The target was the enamine deaminase RidA from Candidatus Roizmanbacteria. Its site was a largely helical surface on which hydrophobic side chains lay among lysine and arginine residues, and the binder was a 122-residue nanobody. All structures and binding outcomes described here were computed rather than measured.

Target sequence: MIKKINPKQLTKPLGSYSQGTAVDIDRMRLLFITGQVALNSKGNIVGKNNITKQSDQVFKNIAIILTEAGGNFSNVVKVTNFITDIKLYPKFSRIRNKYLKNSLPASSLFEVPKLFKEGLLIEVEAIAIIPK

Starting nanobody: QVQLQESGGGLVQAGGSLRLSCAASGNISNALALGWYRQAPGKEREFVAGIILRRITYYADSVKGRFTISRDNAKNTVYLQMNSLKPEDTAVYYCAVMLEGGPTTDDDFDYWGQGTQVTVSS

Predicted complex (target, then binder):
């Protein structure tokens, strides 16, 4: 059974997707986290043109989804990162490492021309495995 | 803490070359960013060259094609090769490092060297 995870602290999905999906397999929960961007609960950009503030908001949004699914950052096994300018990577990485230092997940990094809303600099999607 | 010490500055004629070195007291092999900045009298400190992701180099437009940043992990040292020097390159040159464990501020770099003077005469 696939569980849909849409915390009230995040924006409602604007299309045919969920903020997270979870599958319970034996004594483990496999959680897929939709790519998070620096939007607050009202859908406004936090830290426009500021990679440090946007990165922090992205991981706060991920934390909300993890908590709703019964996990935390130690359960994250994979992240995929999309950044609009590779020169912003050191500041992004500093924030990412603050949240992921204890999980050390597999990681991909891509520079992309733009994200779905003007002013967004970073998007992070994640996969977690949560013991039941 | 990392302590950074620049060397290799001095007086050089226009068109000449210098190679700056920046020796680090702590391990910088895992640095998020390495860079060189310069400050001329009466001016703000300006970016010169940097390394991110351990190998991606980038340069200020004013030095592109003339300067080359590099690193030697075995020696824990960052270099700036400066060719075709111009009087406008006269400045104190600083090396800088951003580490993984440093503060999460808007500053580009955590640790700075003391600087080495480069003077390019006409």
């Amino acid at each position: 059974m696939i569980k849909k995870i849409n915390p009230k602290q995040l924006t409602k999905p604007l299309g045919s997707y969920s903020q997270g999906t979870a599958v319970d397999i034996d004594r483990m929960r496999l959680l897929f986290i939709t790519g998070q961007v620096a939007l607050n609960s009202k859908g406004n950009i936090v830290g426009k043109n500021n990679i440090t503030k946007q990165s922090d908001q992205v991981f706060k949004n991920i934390a909300i989804i993890l908590t709703e699914a019964g996990g935390n950052f130690s359960n994250v096994v994979k992240v995929t990162n999309f950044i609009t300018d590779i020169k912003l990577y050191p500041k992004f990485s500093r924030i990412r490492n603050k949240y992921l230092k204890n999980s050390l997940p597999a990681s991909s990094l891509f520079e992309v021309p733009k994200l779905f809303k003007e002013g967004l600099l970073i998007e992070v999607e994640a996969i977690a495995i949560i013991p039941k | 803490q990392v302590q950074l010490q620049e060397s290799g500055g001095g007086l050089v004629q226009a068109g000449g070359s210098l190679r700056l070195s920046c020796a680090a007291s702590g391990n910088i092999s895992n640095a998020l960013a390495l860079g060189w900045y310069r400050q001329a009298p009466g001016k703000e400190r300006e970016f010169v060259a940097g390394i991110i992701l351990r190998r991606i180099t980038y340069y200020a437009d004013s030095v592109k094609g003339r300067f080359t940043i590099s690193r030697d992990n075995a020696k824990n040292t960052v270099y700036l090769q400066m060719n075709s020097l111009k009087p406008e390159d006269t400045a104190v040159y600083y090396c800088a490092v951003m580490l993984e464990g440093g503060p999460t501020t808007d500053d580009d770099f955590d640790y700075w060297g003391q600087g080495t003077q480069v003077t390019v005469s006409s």

Residues were numbered sequentially along each chain, not by an antibody scheme. In the starting model, L32 and A33 of CDR1 lay against target P90, while I52, L53 and Y58 of CDR2 covered target I86, K87, Y89 and P90. CDR3 gathered around target K91 and R94, which formed salt bridges with binder D108 and D110, respectively. Every substitution was made in the nanobody, on the best design so far, termed the working design.

The predicted outcome for L53→F, Y58→E and D106→P, relative to the starting design, was a loss. Previously, L53 had touched target Y89, Y58 had touched target K87, and D106 had made a backbone hydrogen bond to target K91. The mutant could not be placed reliably, and no single substitution could be blamed.

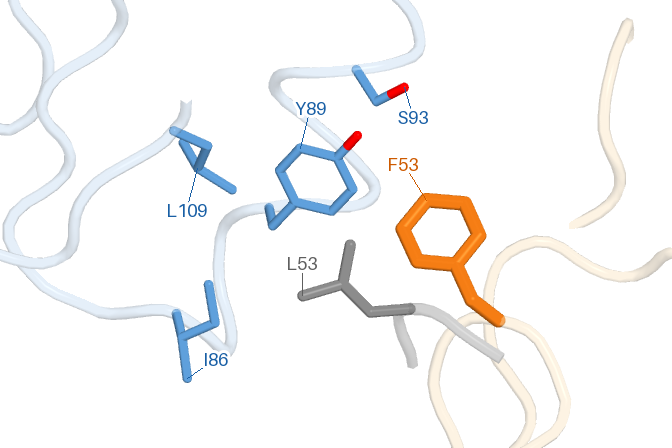
L53→F is shown near target I86, Y89, S93 and L109, with the old side chain gray, the new one orange and target residues blue. These views use one predicted model apiece and draw its polar contacts as dashes; the discussion ignores those that don't recur across predictions.

Together, E100→K, G102→D and D107→T reduced predicted binding. E100 had hydrogen-bonded to target N97, whereas the other two only grazed the site. No dependable complex emerged, although a lysine might plausibly have been repelled by this basic surface.

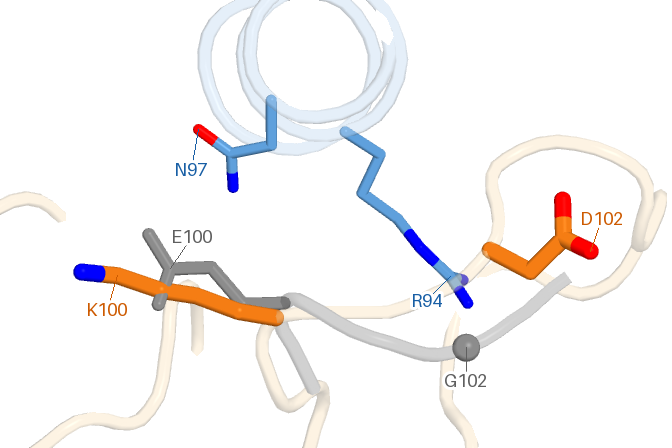
E100→K and G102→D are shown with target R94 and N97.

With I52→Y, L53→I and M98→F, modelled binding came out stronger, and this mutant became the working design. Y52 kept target P90 and exchanged target I86 for K87, while I53 reached both I86 and Y89 on the target. F98 met target P90, K91 and R94 as methionine had, perhaps offering their aliphatic portions a firmer surface. Binder Y58 gained contact with target I86 and a hydrogen bond to target E111, although A33 left target P90, and L32 and T104 left target R94. The credit belonged to the set as a whole.

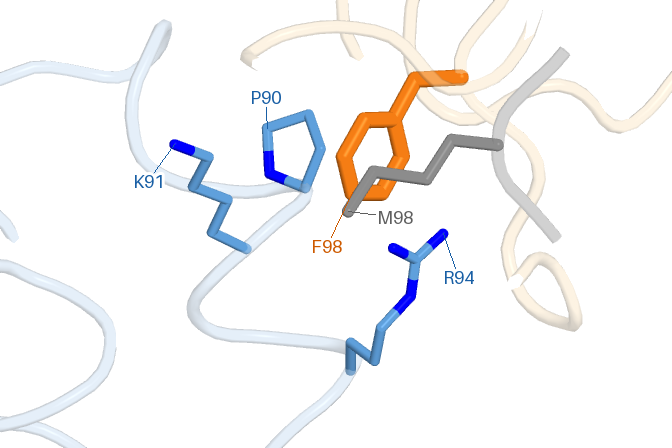
M98→F is shown with target P90, K91 and R94.

The expected effect of L32→I, P103→V and T105→A was much weaker binding. L32 had rested on target P90, and P103 had made a backbone hydrogen bond to target R94, which T105 only brushed. Removing the proline may have loosened CDR3, but there was no credible model of the complex to confirm it.

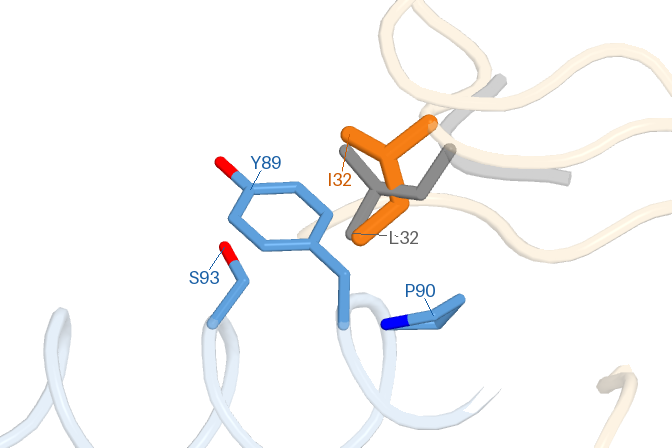
L32→I is shown with target Y89, P90 and S93.

When I56→D and F98→W were evaluated, the prediction was strongly unfavorable, with no settled binding geometry. I56 had lain against target I86, a poor partner for a carboxylate. Tryptophan may also have been too large for the space F98 occupied among target P90, K91 and R94.

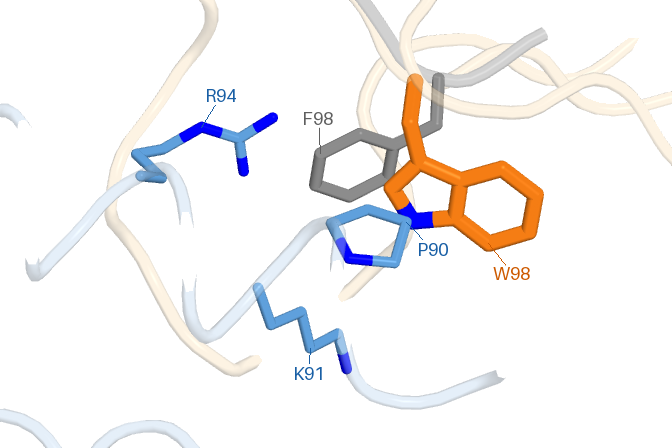
F98→W is shown with target P90, K91 and R94.

For L34→V and G101→E, the computed verdict was favorable, and both were carried forward. Position 34 had no steady target contact before or after. E101 made a backbone hydrogen bond to target R94 that glycine had lacked, while binder T104 settled against target I95 and T105 gained a backbone hydrogen bond to target T52. Replacing a flexible glycine may have steadied the loop, with the negative charge suiting its basic surroundings.

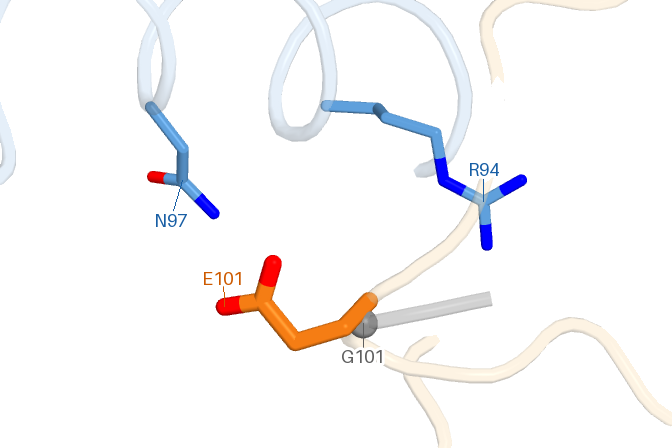
G101→E is shown with target R94 and N97.

Against the new working design, E101→S with D108→N gave a predicted loss. S101 scarcely reached target R94, where the backbone hydrogen bond had been, and neutral N108 gave up the salt bridge to target K91. The contacts of binder T104 and T105 with target I95 and T52 also disappeared, suggesting that the loop's interactions depended on one another.

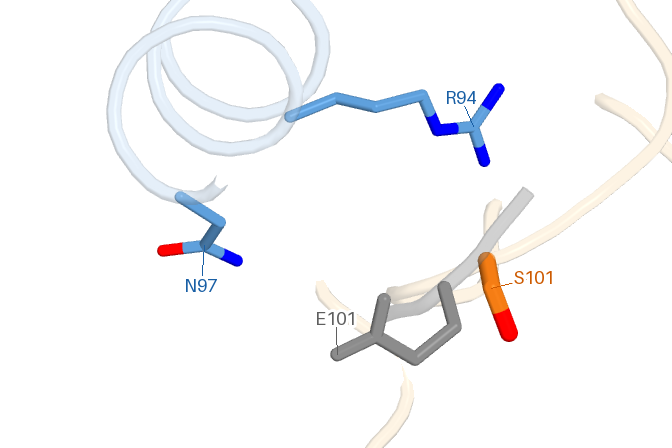
E101→S is shown with target R94 and N97.

R54→G left predicted binding essentially as it was, and it was not retained. Neither residue made lasting contact with the target, which probably explained the tolerance for so large a change in size and charge.

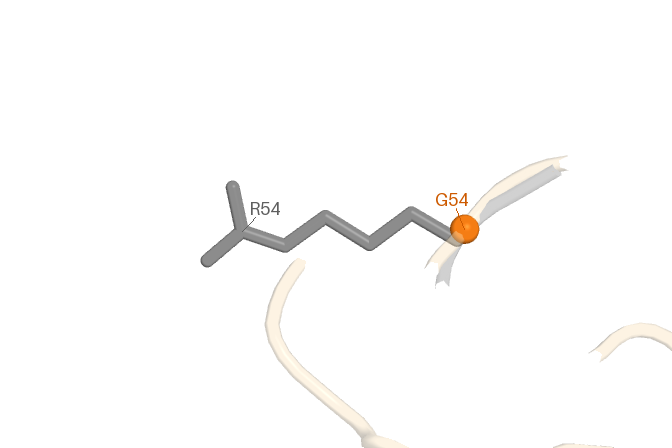
R54→G is shown with no target residue near enough to draw.

With I53→E, computed binding came out far weaker than for the working design. Isoleucine had nestled against target I86 and Y89, and the mutant found no convincing position. This single substitution suggested that the hydrophobic patch could not compensate for stripping water from a charged group.

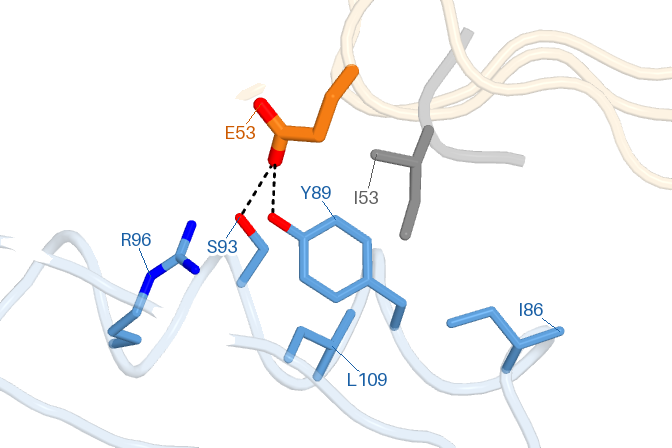
I53→E is shown with target I86, Y89, S93, R96 and L109.

D110→E was expected to strengthen binding, and it entered the working design. Both acids formed a salt bridge with target R94, so the contacts alone did not explain the gain. The additional methylene of glutamate may have let the charges meet with less strain.

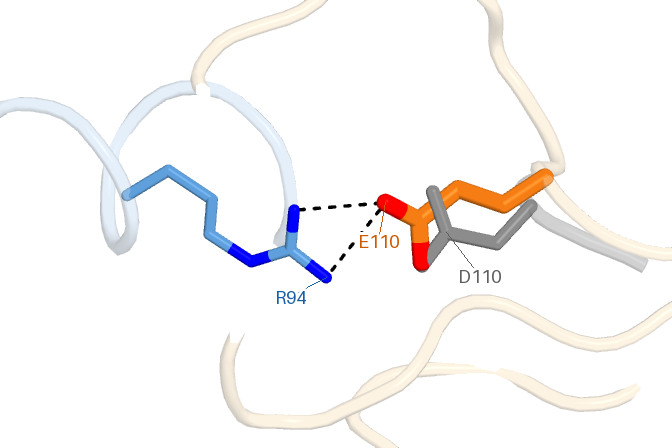
D110→E is shown with target R94.

Evaluation of F98→M, E101→G and E110→D returned a strongly unfavorable prediction. All three restored starting residues at positions that had engaged target R94, through packing, a backbone hydrogen bond and a salt bridge, respectively. The mutant had no reliable bound arrangement, which supported the three replaced residues collectively without ranking them.

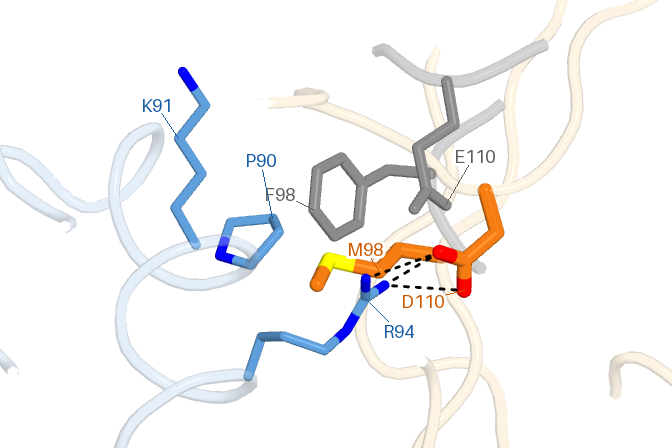
F98→M and E110→D are shown with target P90, K91 and R94.

For L32→I with D108→F, the modelled verdict was strongly unfavorable, and the complex was left uncertain. Phenylalanine could not reproduce the salt bridge from D108 to target K91, and isoleucine may have fitted target P90 less well than leucine. L32→I had now appeared in two large losses, though never alone.

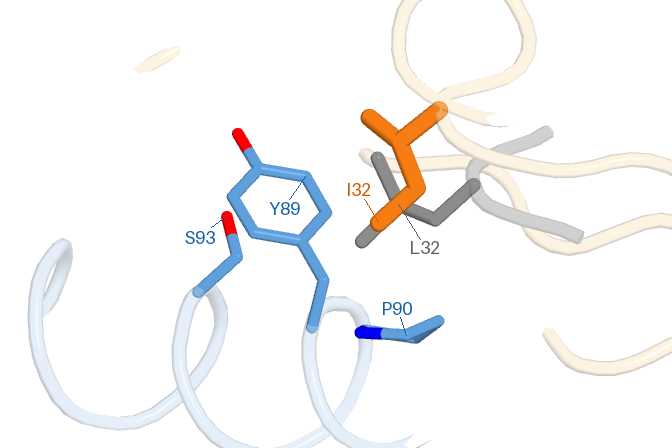
L32→I is shown beside target Y89, P90 and S93.

The predicted outcome for Y52→F, I53→M and T105→Q was a large loss. Y52 had covered target K87 and P90, I53 had covered target I86 and Y89, and T105 had made a backbone hydrogen bond to target T52. Without a trustworthy structure, the missing hydroxyl could not be distinguished from the removal of two β-branched side chains as the cause.

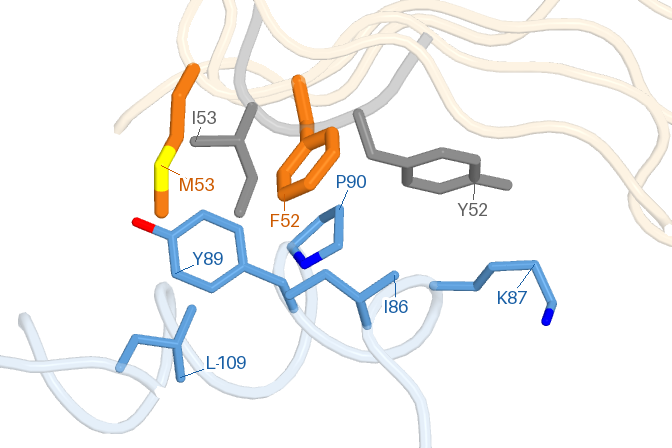
Y52→F and I53→M are shown with target I86, K87, Y89, P90 and L109.

I56→F and T104→V boosted predicted binding, and both joined the working design. F56 remained against target I86, while V104 kept target I95 and added target R94. Valine resembles threonine with a methyl in place of the hydroxyl, so both substitutions may have improved nonpolar packing. The gain came despite the loss of the hydrogen bond between binder Y58 and target E111.

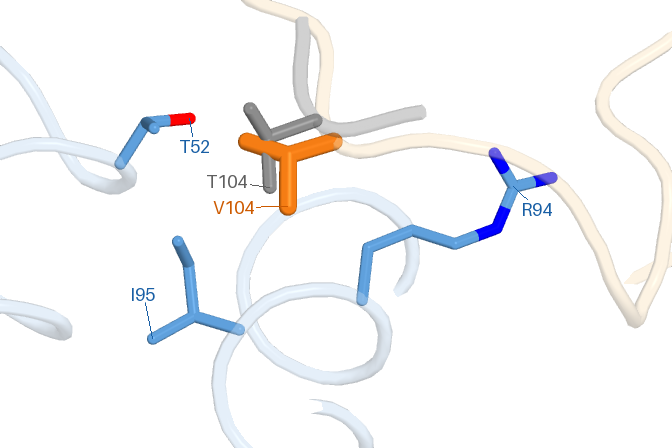
T104→V is shown with target T52, R94 and I95.

With I53→F, modelled binding came out far weaker. The fit of isoleucine against target I86 and Y89 gave way to an ill-defined complex. Since both glutamate and phenylalanine had fared badly on their own, the position appeared to require compact shape as well as hydrophobicity.

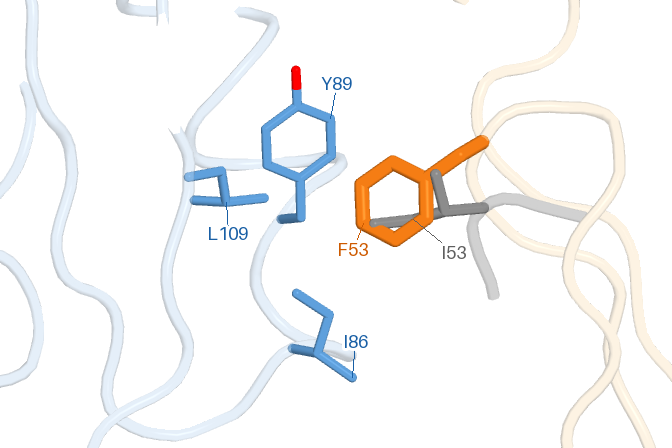
I53→F is shown with target I86, Y89 and L109.

The expected effect of L32→G, Y58→P and D108→E was much weaker binding, with no secure placement. Glycine removed the side chain that had met target P90, and proline removed the aromatic ring from target I86 and K87, possibly distorting the backbone too. Glutamate preserved the charge that had paired with target K91, but its own effect remained unknown.

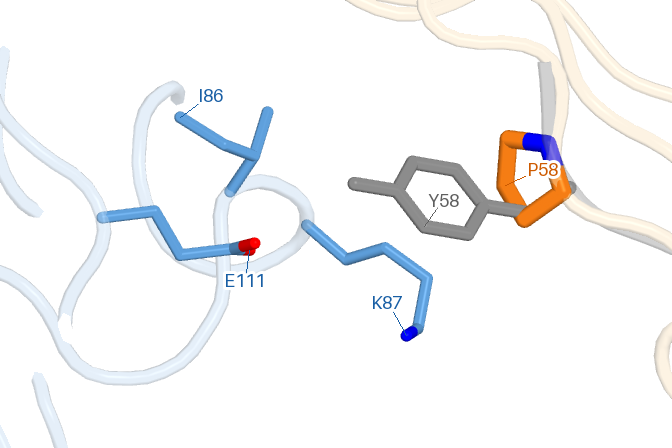
Y58→P is shown with target I86, K87 and E111, the mutant overlaid on the earlier design's pose.

When F98→V and D106→Q were assessed, the prediction was strongly unfavorable. F98 had spanned target P90, K91 and R94, while D106 had by then a hydrogen bond to target T52 alongside its backbone bond to target K91. No clear binding mode remained, perhaps because valine was too short or because glutamine removed a useful negative charge.

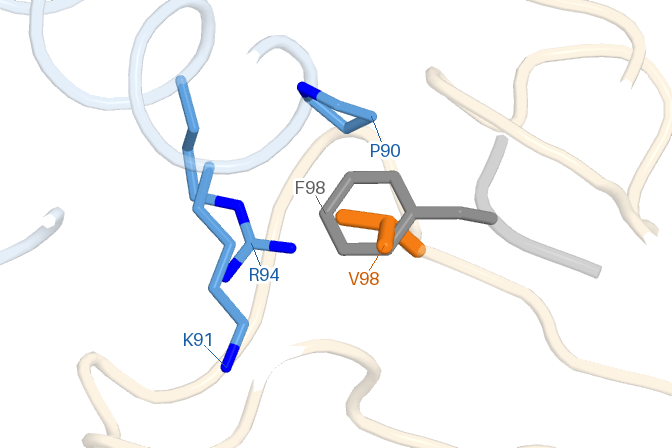
F98→V is shown with target P90, K91 and R94.

The best design overall therefore carried L34→V, I52→Y, L53→I, I56→F, M98→F, G101→E, T104→V and D110→E. It was predicted to bind far better than the starting nanobody, and its interface was modelled with confidence.

Final nanobody: QVQLQESGGGLVQAGGSLRLSCAASGNISNALAVGWYRQAPGKEREFVAGIYIRRFTYYADSVKGRFTISRDNAKNTVYLQMNSLKPEDTAVYYCAVFLEEGPVTDDDFEYWGQGTQVTVSS

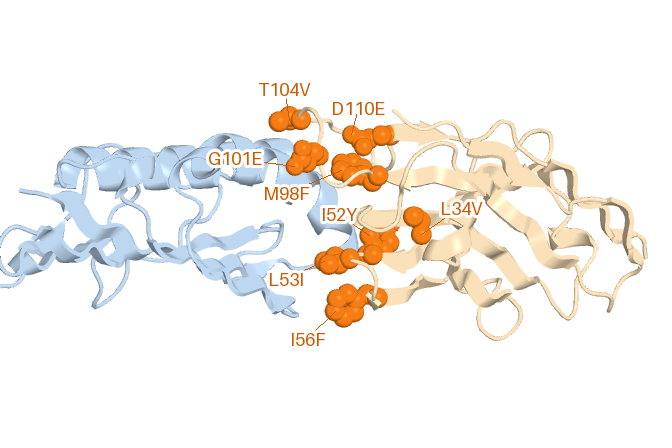
The whole final complex is shown with the target pale blue, the binder pale orange and the side chains that differ from the start as orange spheres.

The predictions favored a binder that combined closely fitted nonpolar packing with acidic partners for the target's basic residues. Over target I86, K87, Y89 and P90, this meant leucine at binder position 32, isoleucine at 53 and aromatic rings at 52, 56 and 58. In CDR3, they favored phenylalanine at 98 against target P90, K91 and R94, and valine at 104 against target R94 and I95. Binder D108 and E110 supplied the salt bridges to target K91 and R94, while L99, E101, P103, T105 and D106 held the loop to the site through backbone hydrogen bonds.

The clearest things to avoid were an acid or a bulky ring at binder position 53, and glutamate was preferred to aspartate at 110. With less certainty, because the substitutions came in groups, the predictions also disfavored a larger or smaller residue than phenylalanine at 98, replacement of L32, Y58 or P103, and removal of the CDR3 acids facing this positively charged site.